Interviewer: The target is a PAS domain-containing protein from Thalassobaculum.

Target sequence: MKSLKRSSQAGSFDDSREHDVVDHCDHPMVAGFADLWHGKRGSRAVPDRADFEFEELAPWFGHVIIMDMLEDAADFRYRLVGTAVTGFLNRDYTGRTVMESNYSGAQQKVLDTFRRPAREGRPVFRRGYVIWAVDKSWRTYQSVHCPITAGGTGIAMTIGVLYFSLDPVMAPDGLPRDHWG

Starting minibinder: MSEEEKEIKLSEEQEKVYEEIAEKLKEKYSYISPKKLKALIKELAILYVIFGKDNKDPDYLFKFFLNN

Predicted structure:
């Protein structure tokens, strides 16, 4: 039953509407990245790219994803996809936009991953199955993507992290399981 | 067709940083497989272009990957 929802190519209608969005993630690196983002913004709505130091990101190296927002969130371009992510997916879309990347018809779901934090001005957590990589659909992921400015007044980029489970979750009867808890 | 989007990995600035880092590090880290080393240096080069605009030595920065 539940795997049918994940295998659905669900357009932009209600089925694509944030089944994977969660209030928080229990993966300590994912939760910790949101904490870093909140610490950087302080009392502002969002932080700027310049608020982050290279060394501060070191705990997350390999798992960082950075996007440039294009044309008022009509599309996003991959600025960086960390090597742990590209190694898992066996593909690196760095330099490409979401719409020109091969997601087997899941472009709108992937695009919404970056649109939601950019439009809502806040971190957005996700947890679910890796439906955009068919041969890895038994694996789960946890992620958070966060909006940032880049020297201007408006949100221009997202920065986030993506982690995959080490063990495949059994095909669950609605409750994903991995050894993160 | 002039499509920078079709470049598989790196912009011109990132390629220059990648080559500088690779030249400095290839012999020191020869115990790391060439495929893994190339991927790590690529990620470092991109991060350096985005965030690391100080005078820090690429070897110093690369050690953050090895220790994290």
């Amino acid at each position: 039953m539940k795997s049918l929802k994940r295998s659905s190519q669900a357009g932009s209608f209600d089925d694509s509407r944030e089944h994977d969005v969660v209030d928080h993630c229990d993966h300590p690196m994912v939760a910790g990245f949101a904490d870093l983002w909140h610490g950087k913004r302080g009392s502002r709505a969002v932080p700027d790219r310049a608020d982050f130091e290279f060394e501060e990101l070191a705990p997350w190296f390999g798992h960082v994803i950075i996007m440039d927002m294009l044309e008022d969130a009509a599309d996003f371009r991959y600025r960086l996809v960390g090597t742990a992510v590209t190694g898992f997916l066996n593909r690196d879309y760095t330099g490409r936009t979401v719409m020109e990347s091969n997601y087997s018809g899941a472009q709108q779901k992937v695009l919404d991953t970056f649109r939601r934090p950019a439009r809502e001005g806040r971190p957005v957590f996700r947890r679910g199955y890796v439906i955009w990589a068919v041969d890895k659909s038994w694996r789960t992921y946890q992620s958070v993507h966060c909006p940032i400015t880049a020297g201007g007044t408006g949100i221009a980029m997202t920065i986030g992290v993506l982690y995959f489970s080490l063990d495949p979750v059994m095909a669950p009867d609605g409750l994903p399981r991995d050894h993160w808890g | 067709m002039s499509e920078e989007e079709k470049e598989i990995k790196l912009s011109e600035e990132q390629e220059k940083v990648y080559e500088e880092i690779a030249e400095k590090l290839k012999e020191k880290y020869s115990y790391i497989s060439p495929k893994k080393l190339k991927a790590l240096i690529k990620e470092l080069a991109i991060l350096y272009v985005i965030f690391g605009k100080d005078n820090k030595d690429p070897d110093y920065l690369f050690k953050f990957f090895l220790n994290n």

Every structure and outcome here is computed, not measured.

In helix 4, the binder's Leu61 rests on target Phe54. How should L61D rank against the starting design?

Designer: Below it in predicted binding, with no reliable pose. A negative charge probably sits badly beside that aromatic ring and the target's acidic Glu55.

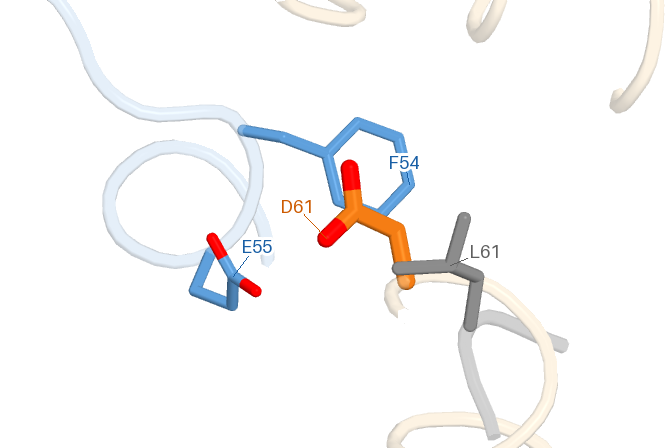
L61D on the earlier pose near Phe54 and Glu55, with the old side chain gray, the new one orange and target residues blue. Throughout, dashed lines are the polar contacts of just the one model drawn; the text follows the consensus of the predictions, so the two can differ.

Interviewer: Lys42, in helix 3, forms a salt bridge with target Asp92. After K42E, is binding more or less avid?

Designer: Less avid, the prediction suggests, and the binder's placement becomes uncertain. Glutamate cannot make that bridge and would likely repel the aspartate.

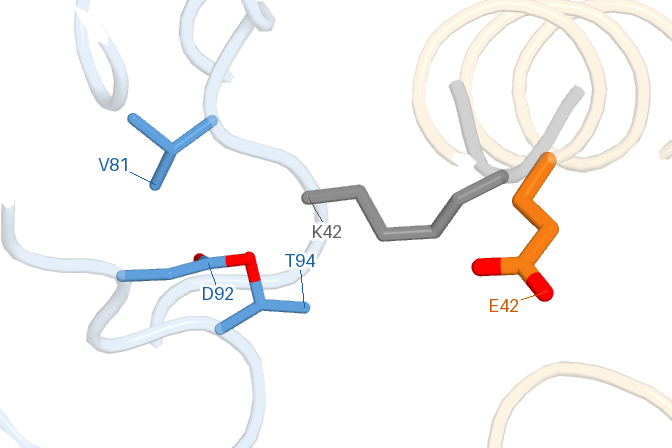
K42E with target Val81, Asp92 and Thr94.

Interviewer: Glu5, in helix 1, grazes target Arg96. Is E5F an improvement?

Designer: No, it is predicted to be on par. The pose shifts and the phenylalanine lies against target Arg79, apparently for no net gain.

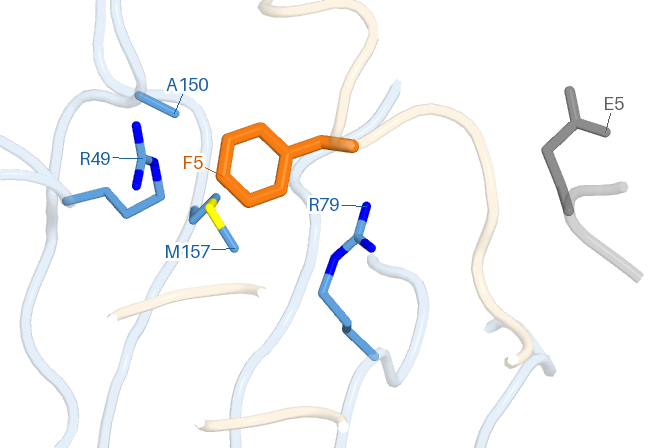
E5F near target Arg49, Arg79, Ala150 and Met157, with the old binder overlaid on the new pose.

Interviewer: Leu37, in helix 3, has no stable contact with the target. Where does L37R rank?

Designer: Level with the incumbent, still the starting design, in predicted binding. Arginine finds no lasting partner either, which may explain the tolerance.

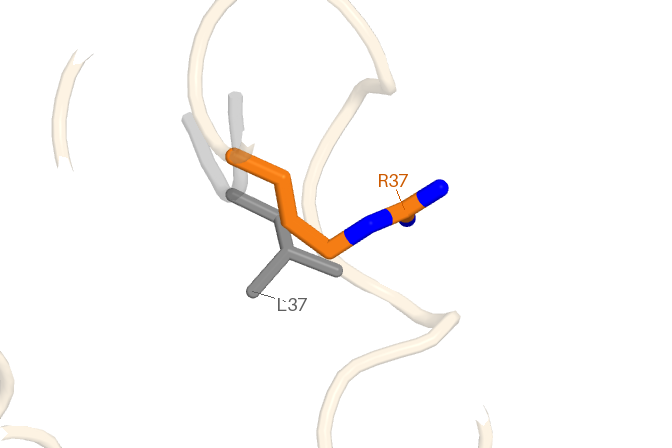
L37R, with no target residue close enough to draw.

Interviewer: Back to Leu61, against target Phe54. Does L61N bind more or less avidly?

Designer: More avidly, by prediction, so it becomes the incumbent. Asparagine still touches Phe54, and the pose shifts, bringing binder Ile8, Leu40 and Lys53 onto target Asp92, Thr83 and Phe54, respectively. The gain may come from that repositioning. Since asparagine resembles aspartate in size, the trouble with L61D was probably charge.

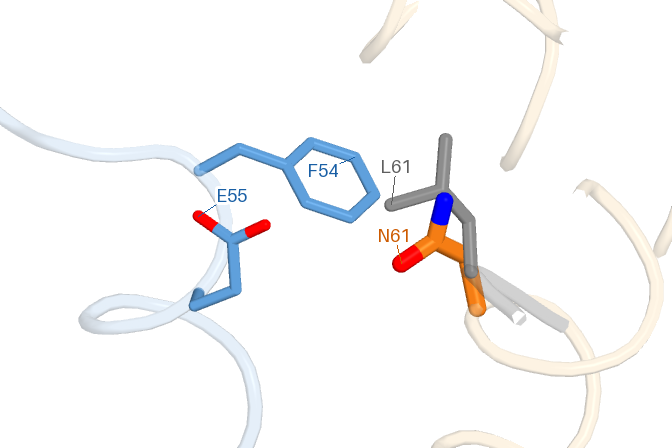
L61N with target Phe54 and Glu55.

Interviewer: Lys6, in helix 1, makes no sustained target contact. Does K6F improve on the incumbent?

Designer: No, it is a large predicted step backward, with no dependable pose. The contacts don't explain why.

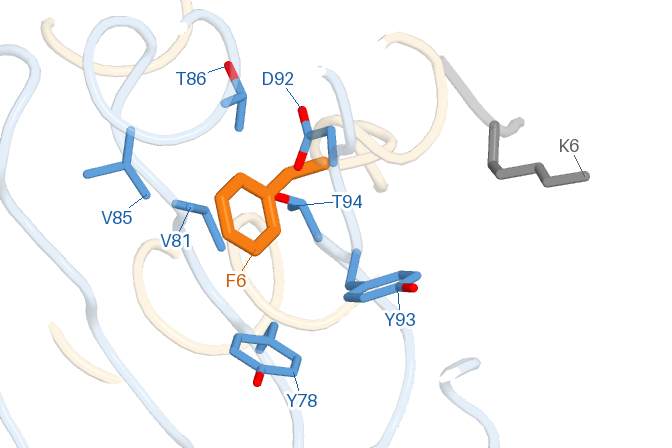
K6F on the earlier pose, near target Tyr78, Val81, Asp92, Tyr93 and Thr94.

Interviewer: Tyr48, in helix 3, leans on target Phe54. How does Y48V rank?

Designer: Far above the incumbent in predicted binding, and it is carried forward alongside L61N. Valine has no steady target contact, and binder Asn61 also leaves Phe54. However, binder Lys42 gains a hydrogen bond to target Thr94, Lys53 reaches target Glu55, and Asn68 meets target Ala58. Removing the bulky ring may let the rest of the binder seat better.

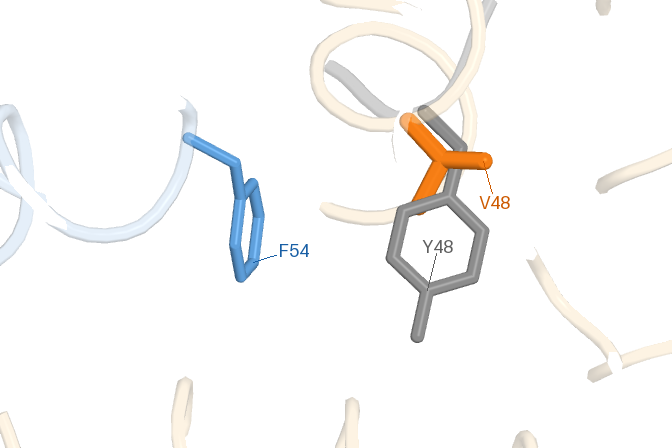
Y48V with target Phe54.

Interviewer: Asp57, in the loop before helix 4, has no persistent target partner. Is binding more or less avid after D57K?

Designer: Far less avid, as modelled. Lysine finds no partner either, and the pose shifts. Binder Leu44, Val48 and Phe51 gain hydrophobic contacts, but Lys9 and Lys42 lose their hydrogen bonds to target Thr94, and Lys53 leaves target Phe54. The aspartate may help shape the binder's own loop.

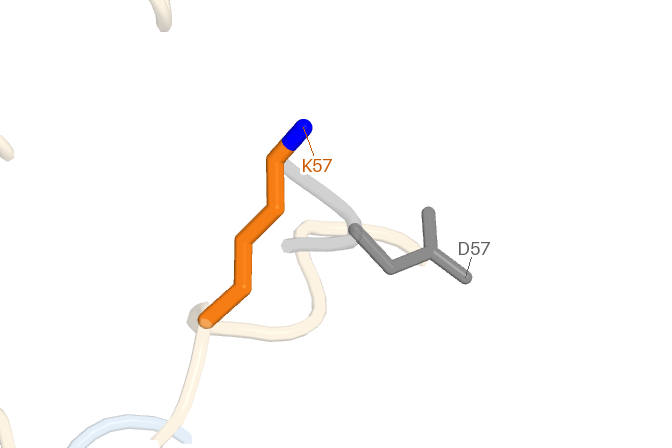
D57K, with the old binder overlaid on the new pose and no target residue near enough to draw.

Interviewer: Asp54, in that same binder loop, also lacks a steady contact. Is D54E an improvement?

Designer: No, the prediction puts it a step back. Glutamate makes no lasting contact, and neighboring Lys53 stops packing against target Glu55. With charge unchanged, the extra length may disturb the loop.

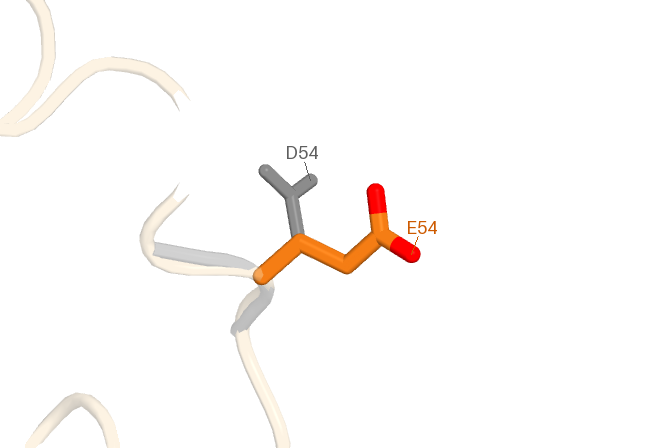
D54E, with no target residue in drawing range.

Interviewer: Glu7, in helix 1, lies against target Tyr93 and Arg96. Where does E7D rank?

Designer: Level with the incumbent in computed binding. The shorter aspartate keeps neither contact, suggesting that they contribute little.

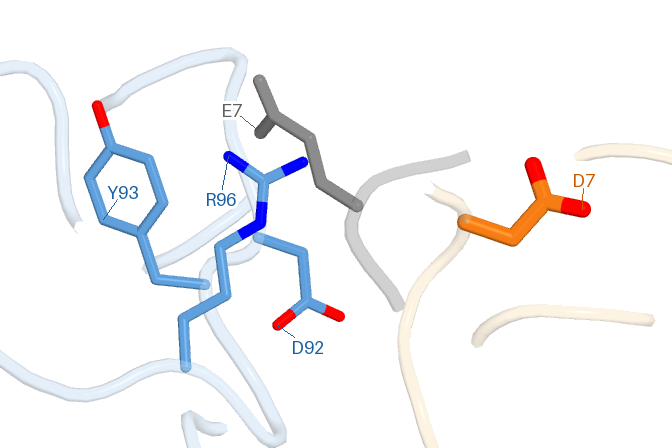
E7D with target Asp92, Tyr93 and Arg96.

Interviewer: Phe51, in helix 3, nestles among target Arg49, Phe52, Phe54, Leu57 and Ile66. What does F51L do to binding?

Designer: It is predicted to weaken it. Leucine retains only Phe54 and Leu57, while binder Lys42 loses its bond to target Thr94 and Lys53 its packing on target Glu55. Leucine is hydrophobic but seems too small to fill this pocket.

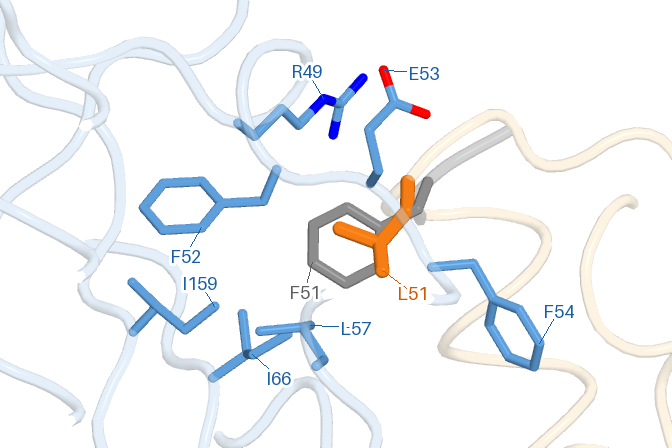
F51L among target Arg49, Phe52, Phe54, Leu57 and Ile66.

Interviewer: Leu47, a turn earlier, contacts target Phe54, Phe61 and Leu80. Is L47V an improvement?

Designer: No, it is a major predicted setback. Valine touches both rings but misses Leu80. Both hydrogen bonds to target Thr94 disappear, as does binder Phe51's contact with target Phe54. Leucine's reach is probably needed to span this hydrophobic patch.

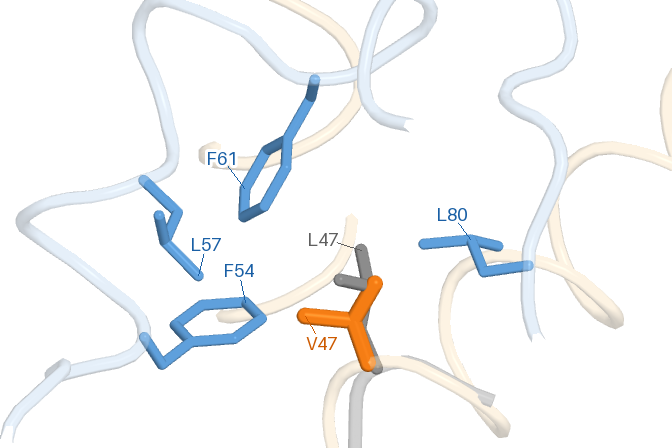
L47V with target Phe54, Leu57, Phe61 and Leu80.

Interviewer: Glu43, also in helix 3, hydrogen-bonds to the target backbone at Gly62 and Thr83 and to the Thr83 side chain. It also packs against Leu80, Gly82 and Thr83. How does E43N rank?

Designer: Far below the incumbent in predicted binding. Asparagine bonds to the backbone of target Val81 and Thr83, but loses Gly62 and the Thr83 side-chain bond. Both bonds to target Thr94 go too. A shorter, neutral amide apparently cannot replace a carboxylate that bridges two target segments.

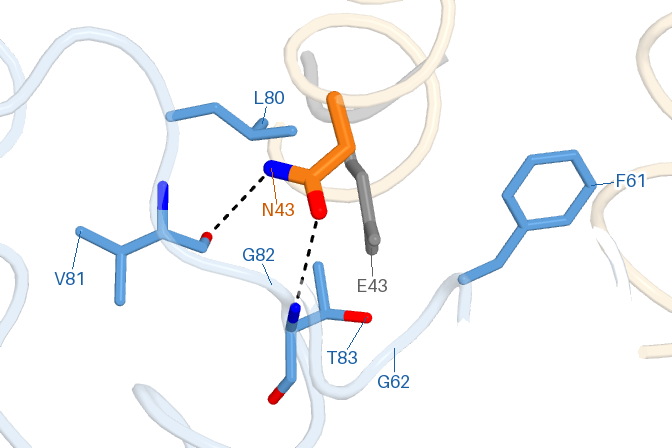
E43N with target Gly62, Leu80, Val81, Gly82 and Thr83.

Interviewer: And with E43S at that same hydrogen-bonding site, is binding more or less avid?

Designer: Much less avid, in the model. Serine only brushes target Leu80, Val81 and Thr83, and the Thr94 bonds vanish again. Polarity alone seems insufficient, though these mutants cannot separate length from charge.

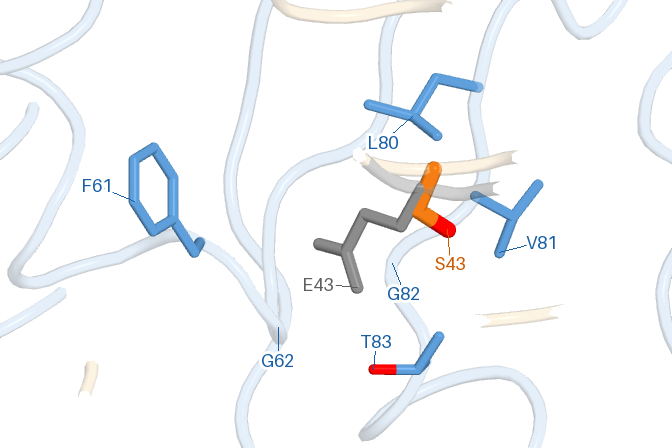
E43S with target Gly62, Leu80, Val81, Gly82 and Thr83.

Interviewer: Ile50, in helix 3, sits against target Arg49, Ile66 and Arg79. Does I50A improve matters?

Designer: No, predicted binding drops sharply, and no convincing pose emerges. Alanine probably leaves a gap where isoleucine covers Ile66 and the hydrocarbon stems of the arginines.

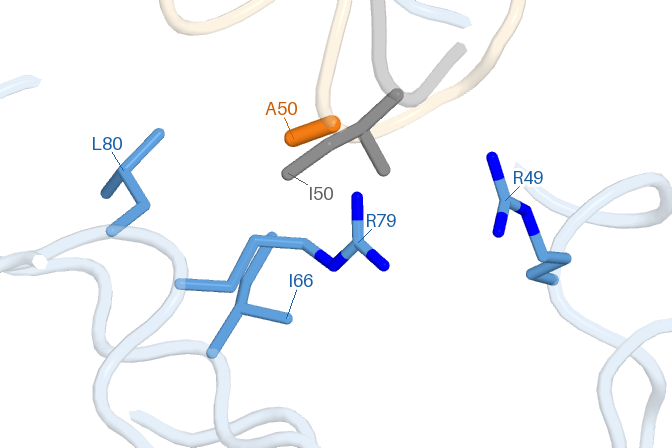
I50A with target Arg49, Ile66, Arg79 and Leu80.

Interviewer: In the incumbent, Lys42 pairs with target Asp92 and hydrogen-bonds to Thr94. Where does K42N rank?

Designer: Far lower in predicted binding, without a trustworthy pose. Since a neutral replacement suffers as well as an acidic one, repulsion cannot be the whole story. Losing the long, positive side chain is the likely common cause.

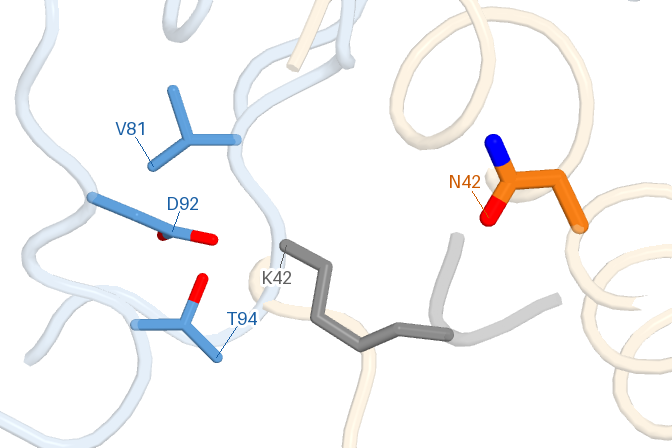
K42N on the earlier pose, with target Val81, Asp92 and Thr94.

Interviewer: Ile8, in the loop after helix 1, touches target Asp92. Does I8H bind more or less avidly?

Designer: Apparently neither; predicted binding looks about unchanged, so the incumbent stays. Histidine rests on target Thr94 instead, and binder Lys42 loses its hydrogen bond there. That bond alone may therefore be dispensable, or the new contact may compensate.

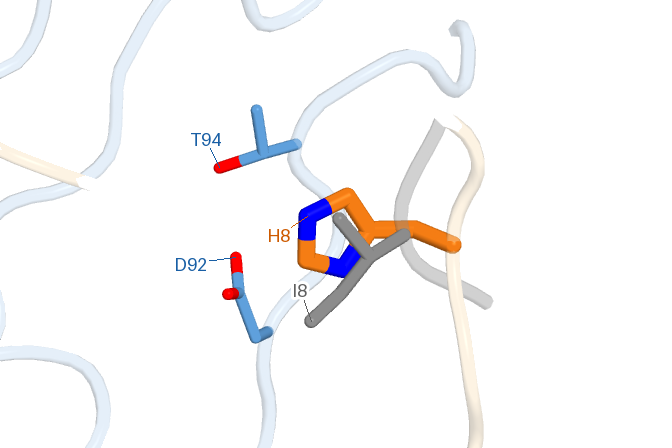
I8H with target Asp92 and Thr94.

Interviewer: Which design comes out best overall?

Designer: The one carrying L61N and Y48V. Its predicted binding is far better than the start's, and its interface is modelled with confidence.

Final sequence: MSEEEKEIKLSEEQEKVYEEIAEKLKEKYSYISPKKLKALIKELAILVVIFGKDNKDPDYNFKFFLNN

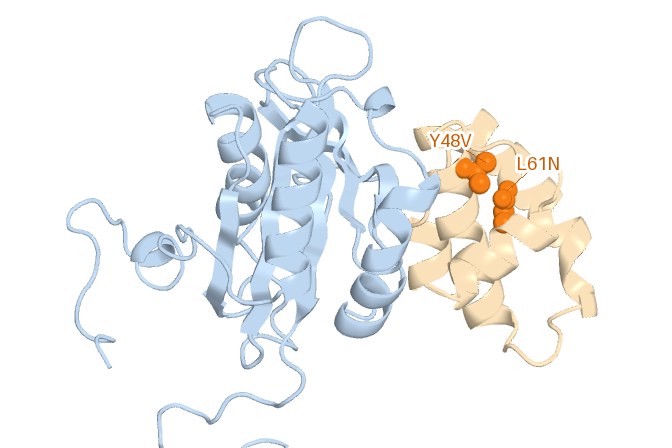
The final complex, with the target pale blue, the binder pale orange and the mutated side chains as orange spheres.

Interviewer: What does this target want from a binder?

Designer: The predictions favor a well-filled hydrophobic face on helix 3: leucine at 47 reaching target Leu80, a bulky aliphatic side chain at 50, and an aromatic ring at 51 in the pocket by target Phe52 and Phe54. Beside these, they favor glutamate at 43 to bond with target Gly62 and Thr83, and lysine at 42 to pair with target Asp92. Every shorter replacement tried at these positions lowers predicted binding. Binder Leu44, Ile46, Phe64 and Phe65 add packing, and Lys9 and Lys53 add polar contacts, but none is tested by mutation.

Near target Phe54, the predictions prefer valine to tyrosine at binder position 48, and neutral asparagine to leucine or aspartate at 61. Positions 5, 7, 8 and 37 tolerate the changes tried. Avoid shrinking the core side chains or putting an acid at 42 or 61, and be wary of changing binder Lys6, Asp54 or Asp57, where mutations hurt predicted binding even though these residues have no steady contact with the target.